# Nanobody side chains at the surface of a DUF4437 protein

The target is a DUF4437 domain-containing protein from Gammaproteobacteria.

Target sequence: MKKFILLIASIIFSQALHAADDIKSVVLKEEKKQFVTVMDPIQFADVYGDASTKSYGRFGKFPANFETPMHVHSHGYRAIVVKGLMTNPFGDEKNAPVMKPGSFWSVKAGDNHKTACVSDVSCEFFVYSEHSFDFKVVDEK

The binder is a nanobody (VHH) of 115 residues, with three binding loops called CDR1, CDR2 and CDR3.

Starting sequence: QLQLVESGGGLVQAGGSMRLSCAASRNIFLDAVGWHRQAPGKQRELVAKIVFNYKAYADSVKGRFTISRDNTKNTVYLQMNSLKVEDTAVYYCAAVDLLTKEDYWGQGTQVTVSS

Predicted structure:
């Protein structure tokens, strides 16, 4: 009985340790960013992790005057504006603040929102999450 | 899995207008949809693209051509104004699934601009 309880505790403790972060020490210089189109016309330049399967941090790039449709994510994220002017209206919000470089926003899982580049120059942001990324358009018809 | 059918091509005088249609067999809002053209002896080139509400045009057609979409009809249009002889080509509708990257092409429709 005591040996069986000890084995169960070891398995549980081992599973908890397996959830450790996957952050690595890294420096990425500006000229080393490699933007690739992930969802045309949206581009990303990876920094760490893997957005398709686990935690990640990456730069995102929107063309000038680009707005996503209304959408949701299965997992939330946090972001910082790097270049250009951006908005991130939630639900039916009509007067979302214009975010200049250095501004922060976050999206909770399941929250309906749009993200937009509202400047005449392209926008860039850094986005990160402890969970994988997806993109589900909310039917607006 | 996705079929695209172009229509609206034909013969038109220089300076005239024409509208091409691309009818899709399913909703194409989650596709990058574009018009390409191939003139005789030339490579196929992208003319116009629509992705969600984002539109992009080749420099040679900016201000003359307009791409649009009617999601209720699963149809993308190319309105061509101020047509030039140089616009003579076979025009193709193409769609690229934004997630899988799979592409789909129509059969093409001939546009002939006479002087």
């Amino acid at each position: 009985m005591k040996k069986f309880i000890l084995l169960i505790a070891s398995i549980i403790f081992s599973q908890a340790l397996h959830a450790a972060d996957d952050i690595k020490s890294v420096v990425l210089k500006e000229e080393k960013k490699q933007f690739v189109t992930v969802m045309d016309p949206i581009q990303f330049a990876d920094v760490y992790g893997d957005a398709s399967t686990k935690s990640y941090g990456r730069f995102g790039k929107f063309p000038a005057n680009f707005e996503t449709p209304m959408h949701v994510h299965s997992h939330g994220y946090r972001a910082i504006v790097v270049k250009g002017l951006m908005t991130n209206p939630f639900g039916d919000e009509k007067n979302a603040p214009v975010m200049k470089p250095g501004s922060f926003w976050s999206v909770k899982a399941g929250d309906n929102h749009k993200t937009a580049c509202v400047s005449d120059v392209s926008c860039e942001f850094f986005v990160y999450s402890e969970h994988s990324f997806d993109f589900k358009v909310v039917d607006e018809k | 899995q996705l079929q695209l059918v172009e229509s609206g091509g034909g013969l038109v005088q220089a300076g005239g207008s024409m509208r091409l249609s691309c009818a899709a067999s399913r909703n194409i809002f989650l596709d990058a949809v574009g018009w390409h053209r191939q003139a005789p002896g030339k490579q196929r080139e992208l003319v116009a693209k629509i992705v969600f509400n984002y539109k992009a045009y080749a420099d040679s057609v900016k201000g003359r051509f307009t791409i649009s979409r009617d999601n209720t009809k699963n149809t993308v249009y190319l309105q061509m104004n101020s047509l030039k002889v140089e616009d003579t080509a076979v025009y193709y509708c193409a769609a690229v699934d934004l997630l899988t990257k799979e592409d789909y092409w129509g059969q093409g429709t001939q546009v002939t601009v006479s002087s």

The site draws on three stretches of the target, each part strand and part loop: V38 to I42, P63 to P69, and F135 to V137, though the residues of interest in this third stretch lie only in loop. Numbering runs sequentially along each chain and follows no antibody scheme. All structures and binding outcomes here come from prediction, not from experiment.

Each candidate carries one binder mutation and is compared with the incumbent, the best design so far.

## Candidate 1: V51->F

In simulations of the complex, the V51->F variant binds far less favorably than the incumbent. In the starting design, this CDR2 valine rests against target D40 and P41. With phenylalanine, the binder has no reliably predicted placement, which suggests that the ring is too large for the space. Valine stays.

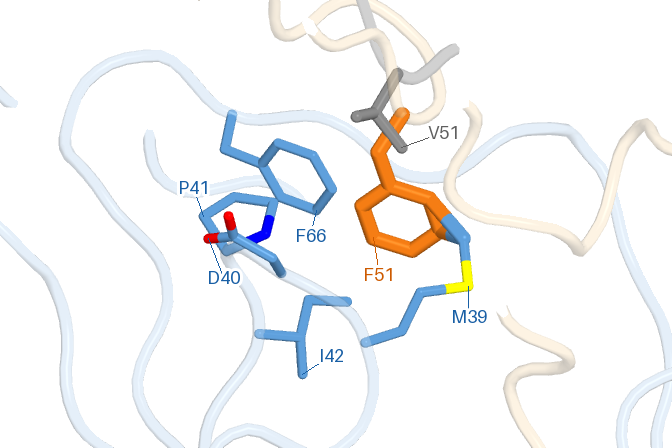
Binder V51->F near target M39, D40, P41, I42 and F66, with the old side chain in gray, the new one in orange and target residues in blue. The close-ups each come from a single predicted structure, whose polar contacts are dashed; the text follows the consensus of the predictions, so the two can differ.

## Candidate 2: F29->I

Against the incumbent, F29->I is predicted to win on binding. The CDR1 phenylalanine lies against target P69, whereas isoleucine meets target V137. Other contacts appear too: binder L30 reaches target F135, and binder N53 touches target F66 and hydrogen bonds to the backbone of target N65.

The smaller, branched side chain may let both loops settle more closely, so the benefit need not be local. I29 is carried forward.

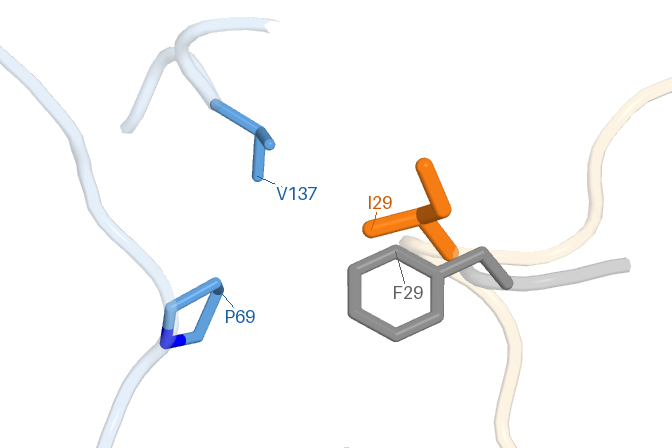
Binder F29->I with target P69 and V137.

## Candidate 3: Y54->V

Y54->V is predicted to be strongly unfavorable for binding. The CDR2 tyrosine spans target P41, P63 and F66. Valine keeps P41 and F66 but loses P63, and binder N53 stops packing against target E67.

New contacts, from binder I29 to target P69 and from binder F52 to target P41, do not compensate. Aromatic rings pair well with prolines, and valine probably lacks the reach to cover this patch. Tyrosine stays.

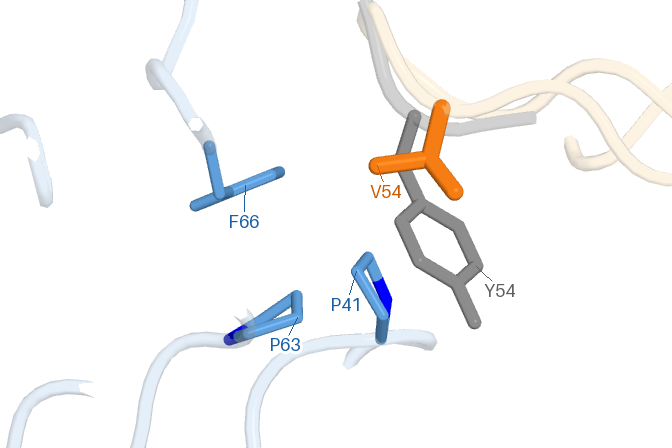
Binder Y54->V with target P41, P63 and F66.

## Candidate 4: I29->E

Following I29->E, computed affinity decreases sharply relative to the incumbent. Isoleucine sits against target V137, while glutamate only grazes it. A valine side chain offers a carboxylate nothing to replace the water it would shed, which plausibly explains the loss. The incumbent keeps I29.

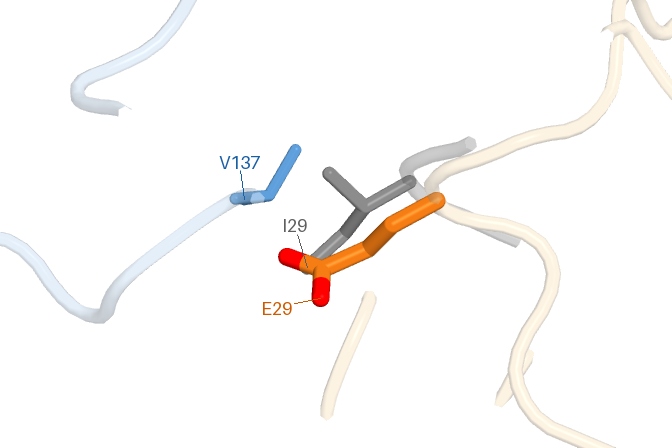
Binder I29->E with target V137.

## Candidate 5: L30->Q

If L30->Q is applied, binding is expected to stay roughly flat. The CDR1 leucine contacts target F135 and V137. Glutamine preserves that packing and adds hydrogen bonds to the backbone of both residues.

An amide gives up bonds to water when it enters an interface, so the new bonds may simply repay that cost. With no clear gain, L30 remains.

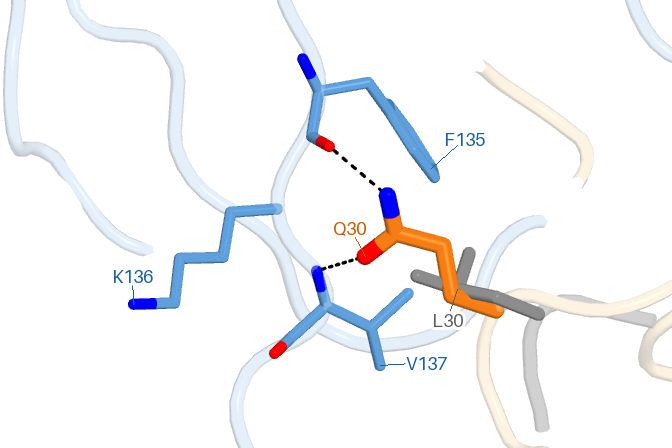
Binder L30->Q with target F135, K136 and V137.

## Candidate 6: N53->L

In simulations, the N53->L variant binds much less favorably than the incumbent. This CDR2 asparagine hydrogen bonds to the backbone of target N65 and E67 while lying against F66 and E67. Leucine is similar in size, but its side chain cannot make those bonds, and the modelled complex becomes uncertain. The amide appears to help locate the loop, and it is retained.

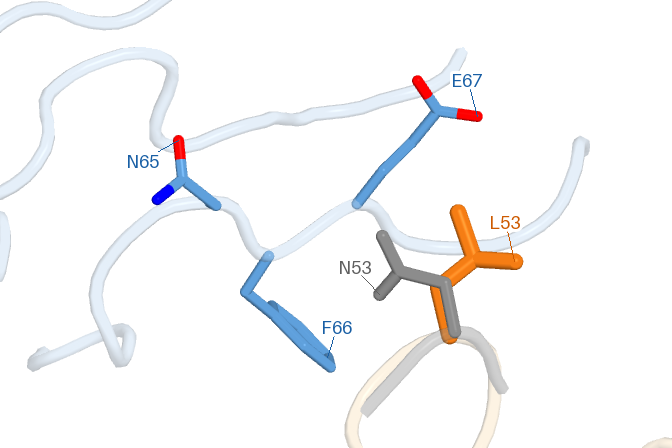
Binder N53->L, laid onto the earlier design's pose, with target N65, F66 and E67.

## Candidate 7: K101->Y

Against the incumbent, K101->Y loses on predicted binding. Both the old and the new CDR3 residue hydrogen bond to the backbone of target V38, so the contacts do not explain the difference. Lysine's charge or flexibility might matter. K101 stays.

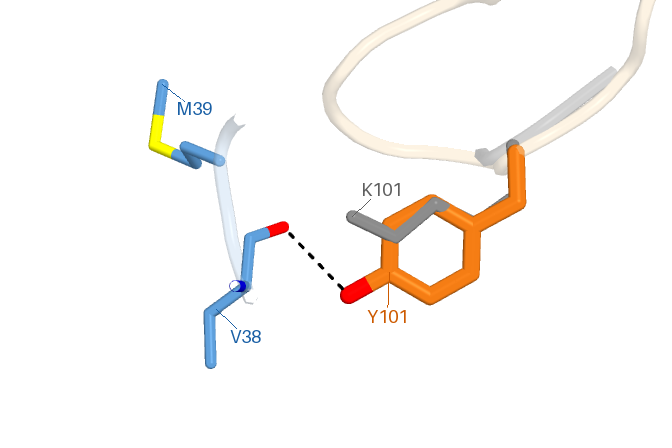
Binder K101->Y with target V38 and M39.

## Candidate 8: D31->Y

D31->Y is computed to be favorable for binding. Neither aspartate nor tyrosine makes a persistent contact with the target from this CDR1 position, so no direct interaction accounts for the gain. Removing a negative charge or shifting the loop's preferred shape could contribute. Y31 joins I29 in the new incumbent.

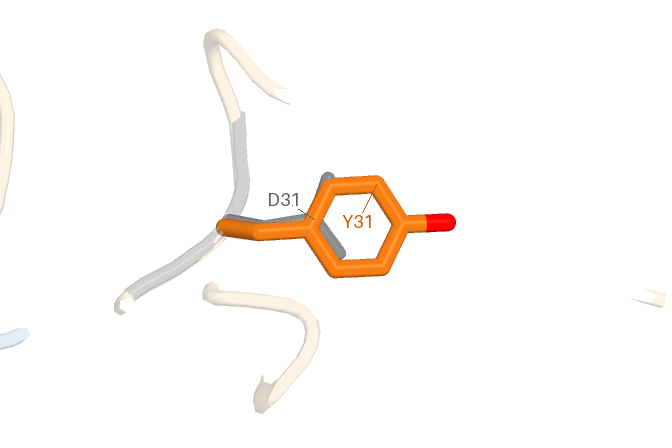
Binder D31->Y, with no target residue close enough to be drawn.

## Candidate 9: F52->S

With the incumbent as reference, predicted affinity falls steeply following F52->S. The CDR2 phenylalanine nestles among target M39, F66, P69 and F135, a nonpolar cluster that unites all three stretches of the site. The serine variant yields no dependable binding arrangement. A small polar side chain presumably leaves the cluster uncovered, and F52 is kept.

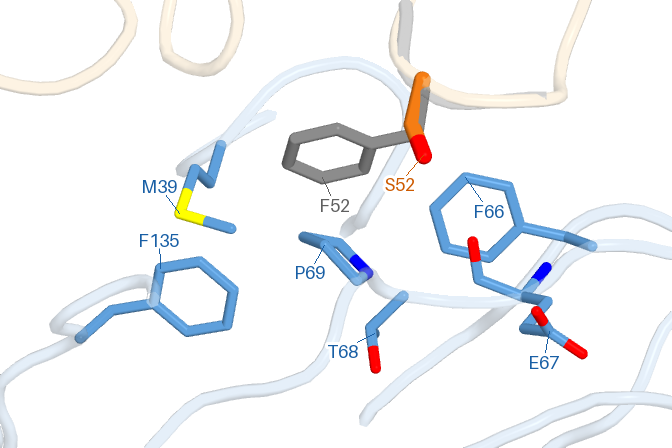
Binder F52->S, laid onto the earlier design's pose, with target M39, F66, E67, T68, P69 and F135.

## Candidate 10: L98->Y

If the binder takes L98->Y, modelled binding goes down a long way. The CDR3 leucine presses against target M39 and D40. Tyrosine keeps these contacts and hydrogen bonds to the backbone of both, but neighboring binder L99 loses its contact with target M39.

The larger ring may disturb the loop's packing at a cost that the hydrogen bonds cannot cover. Leucine stays.

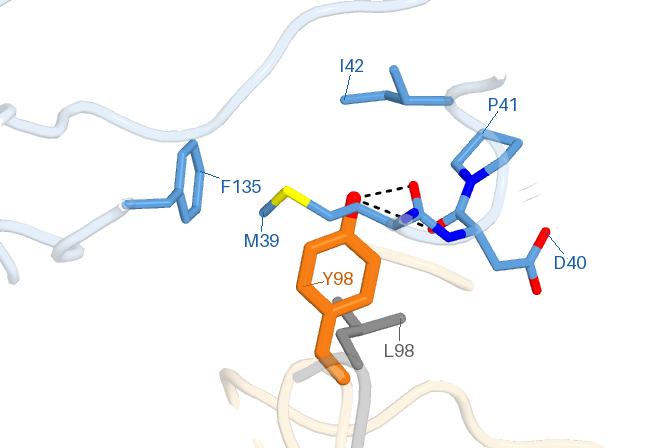
Binder L98->Y with target M39, D40, P41, I42 and F135.

## Candidate 11: V51->Y

Simulated with the target, the V51->Y variant binds far less favorably than the incumbent. Valine's fit against target D40 and P41 gives way to a complex that cannot be modelled with confidence. Since phenylalanine behaves the same way, ring bulk is a likelier cause than the hydroxyl. V51 is retained.

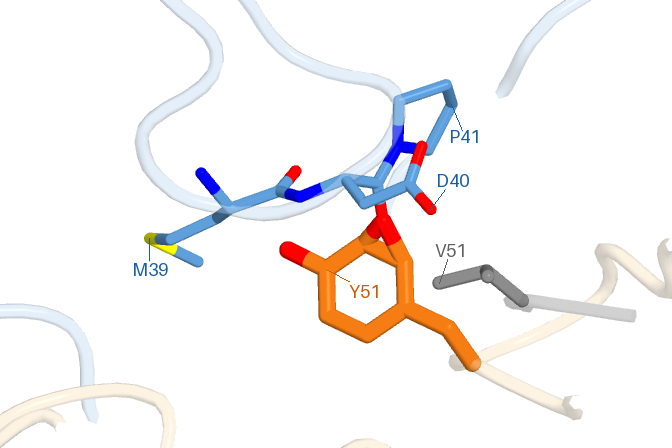
Binder V51->Y with target M39, D40 and P41.

## Candidate 12: N53->I

Against the incumbent, N53->I is predicted to lose heavily on binding. Isoleucine has no polar group to reproduce asparagine's bonds to the backbone of target N65 and E67, and no trustworthy placement emerges. Leucine branches differently and fares similarly, which points toward the missing amide. Asparagine stays.

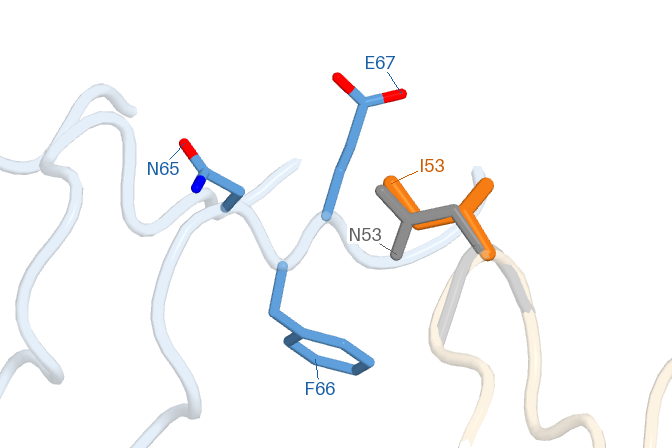
Binder N53->I, laid onto the earlier design's pose, with target N65, F66 and E67.

## Candidate 13: Y54->K

Y54->K is highly unfavorable for computed binding. Tyrosine covers target P41, P63 and F66, whereas the lysine variant has no well-defined position on the target. Lysine offers the length that valine lacks, but it is flexible and charged. Together, the two variants suggest that this patch prefers a broad, flat ring. Y54 remains.

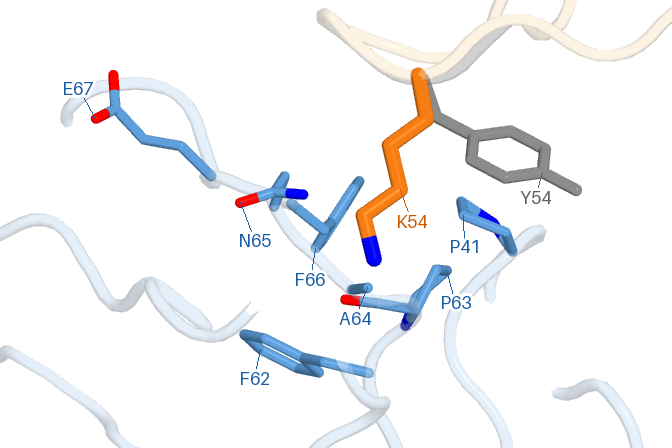
Binder Y54->K, laid onto the earlier design's pose, with target residues including P41, P63 and F66.

## Candidate 14: F52->W

Following F52->W, predicted affinity increases greatly over the incumbent. Tryptophan preserves phenylalanine's contacts with target M39, F66, P69 and F135, and extends to target I42 and T68. Binder N53 no longer packs against target E67, although its backbone-directed hydrogen bonds survive.

The larger indole seems to fill space that phenylalanine leaves open, consistent with the loss seen for the much smaller serine. W52 is carried forward.

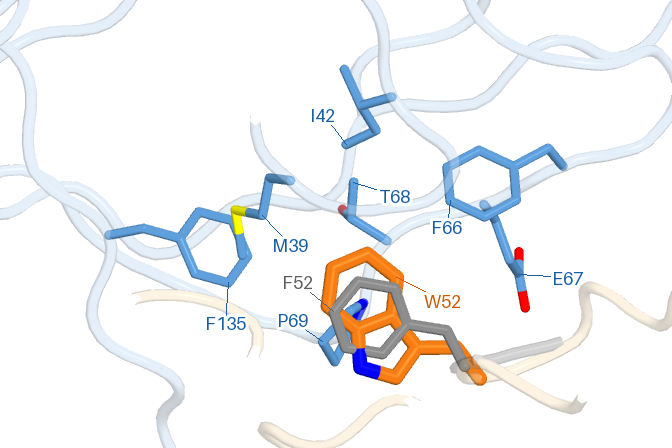
Binder F52->W with target residues including M39, I42, F66, T68, P69 and F135.

## Candidate 15: N53->E

If N53->E is applied, binding is expected to drop substantially. Asparagine bonds to the backbone of target N65 and E67 and touches F66, while glutamate holds no lasting contact with the target.

Polarity alone therefore seems insufficient. Like leucine and isoleucine, charged glutamate has no side-chain hydrogen bond donor, and it may also be repelled by target E67. N53 stays.

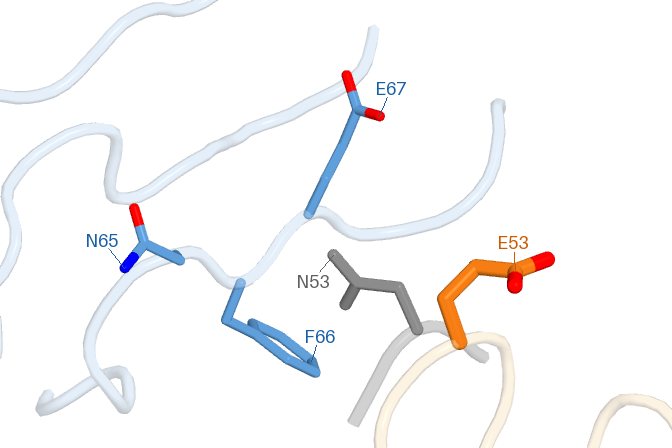
Binder N53->E with target N65, F66 and E67.

## Candidate 16: V51->F

In simulations, V51->F, now alongside binder I29, Y31 and W52, binds far less favorably than the incumbent. Valine still rests on target D40 and P41, and phenylalanine again leaves the binding geometry unresolved. The intervening mutations apparently create no room for a ring here, so valine is kept.

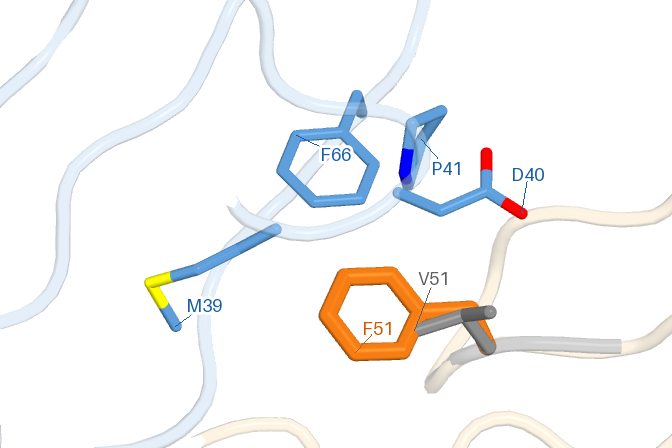
Binder V51->F with target M39, D40, P41 and F66.

## The resulting design

The best design overall is candidate 14, which combines F29->I, D31->Y and F52->W. Its predicted binding is far better than that of the starting design, and its interface is modelled with confidence.

Final sequence: QLQLVESGGGLVQAGGSMRLSCAASRNIILYAVGWHRQAPGKQRELVAKIVWNYKAYADSVKGRFTISRDNTKNTVYLQMNSLKVEDTAVYYCAAVDLLTKEDYWGQGTQVTVSS

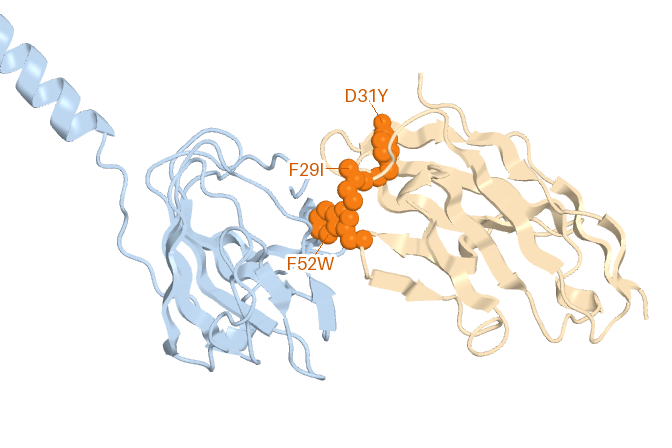
The whole final complex, with the target in pale blue, the binder in pale orange and the side chains that differ from the start as orange spheres.

## What this target wants from a binder

The predictions favor an interface centered on CDR2, where adjacent positions have very different needs. Binder position 51 suits a compact valine against target D40 and P41. Position 52 suits a large aromatic, preferably tryptophan, in the cluster around target M39, F66 and F135. Position 53 favors asparagine, bonded to the backbone of target N65 and E67, and position 54 favors tyrosine across target P41, P63 and F66. Binder K49 adds a salt bridge to target D40, though no candidate tests its importance.

In CDR1, the predictions favor isoleucine at 29 beside target V137, accept leucine or glutamine at 30, and prefer tyrosine to aspartate at 31 for reasons the contacts leave open. In CDR3, binder L98 and L99 cover target M39, and binder K101 bonds to the backbone of target V38.

The binder substitutions to avoid, on these predictions, are aromatic rings at 51, serine at 52, aliphatic or acidic residues at 53, valine or lysine at 54, glutamate at 29, and tyrosine at 98 or 101. Extra hydrogen bonds alone do not ensure better predicted binding, and added bulk at the interface is favored where the target appears to have room for it.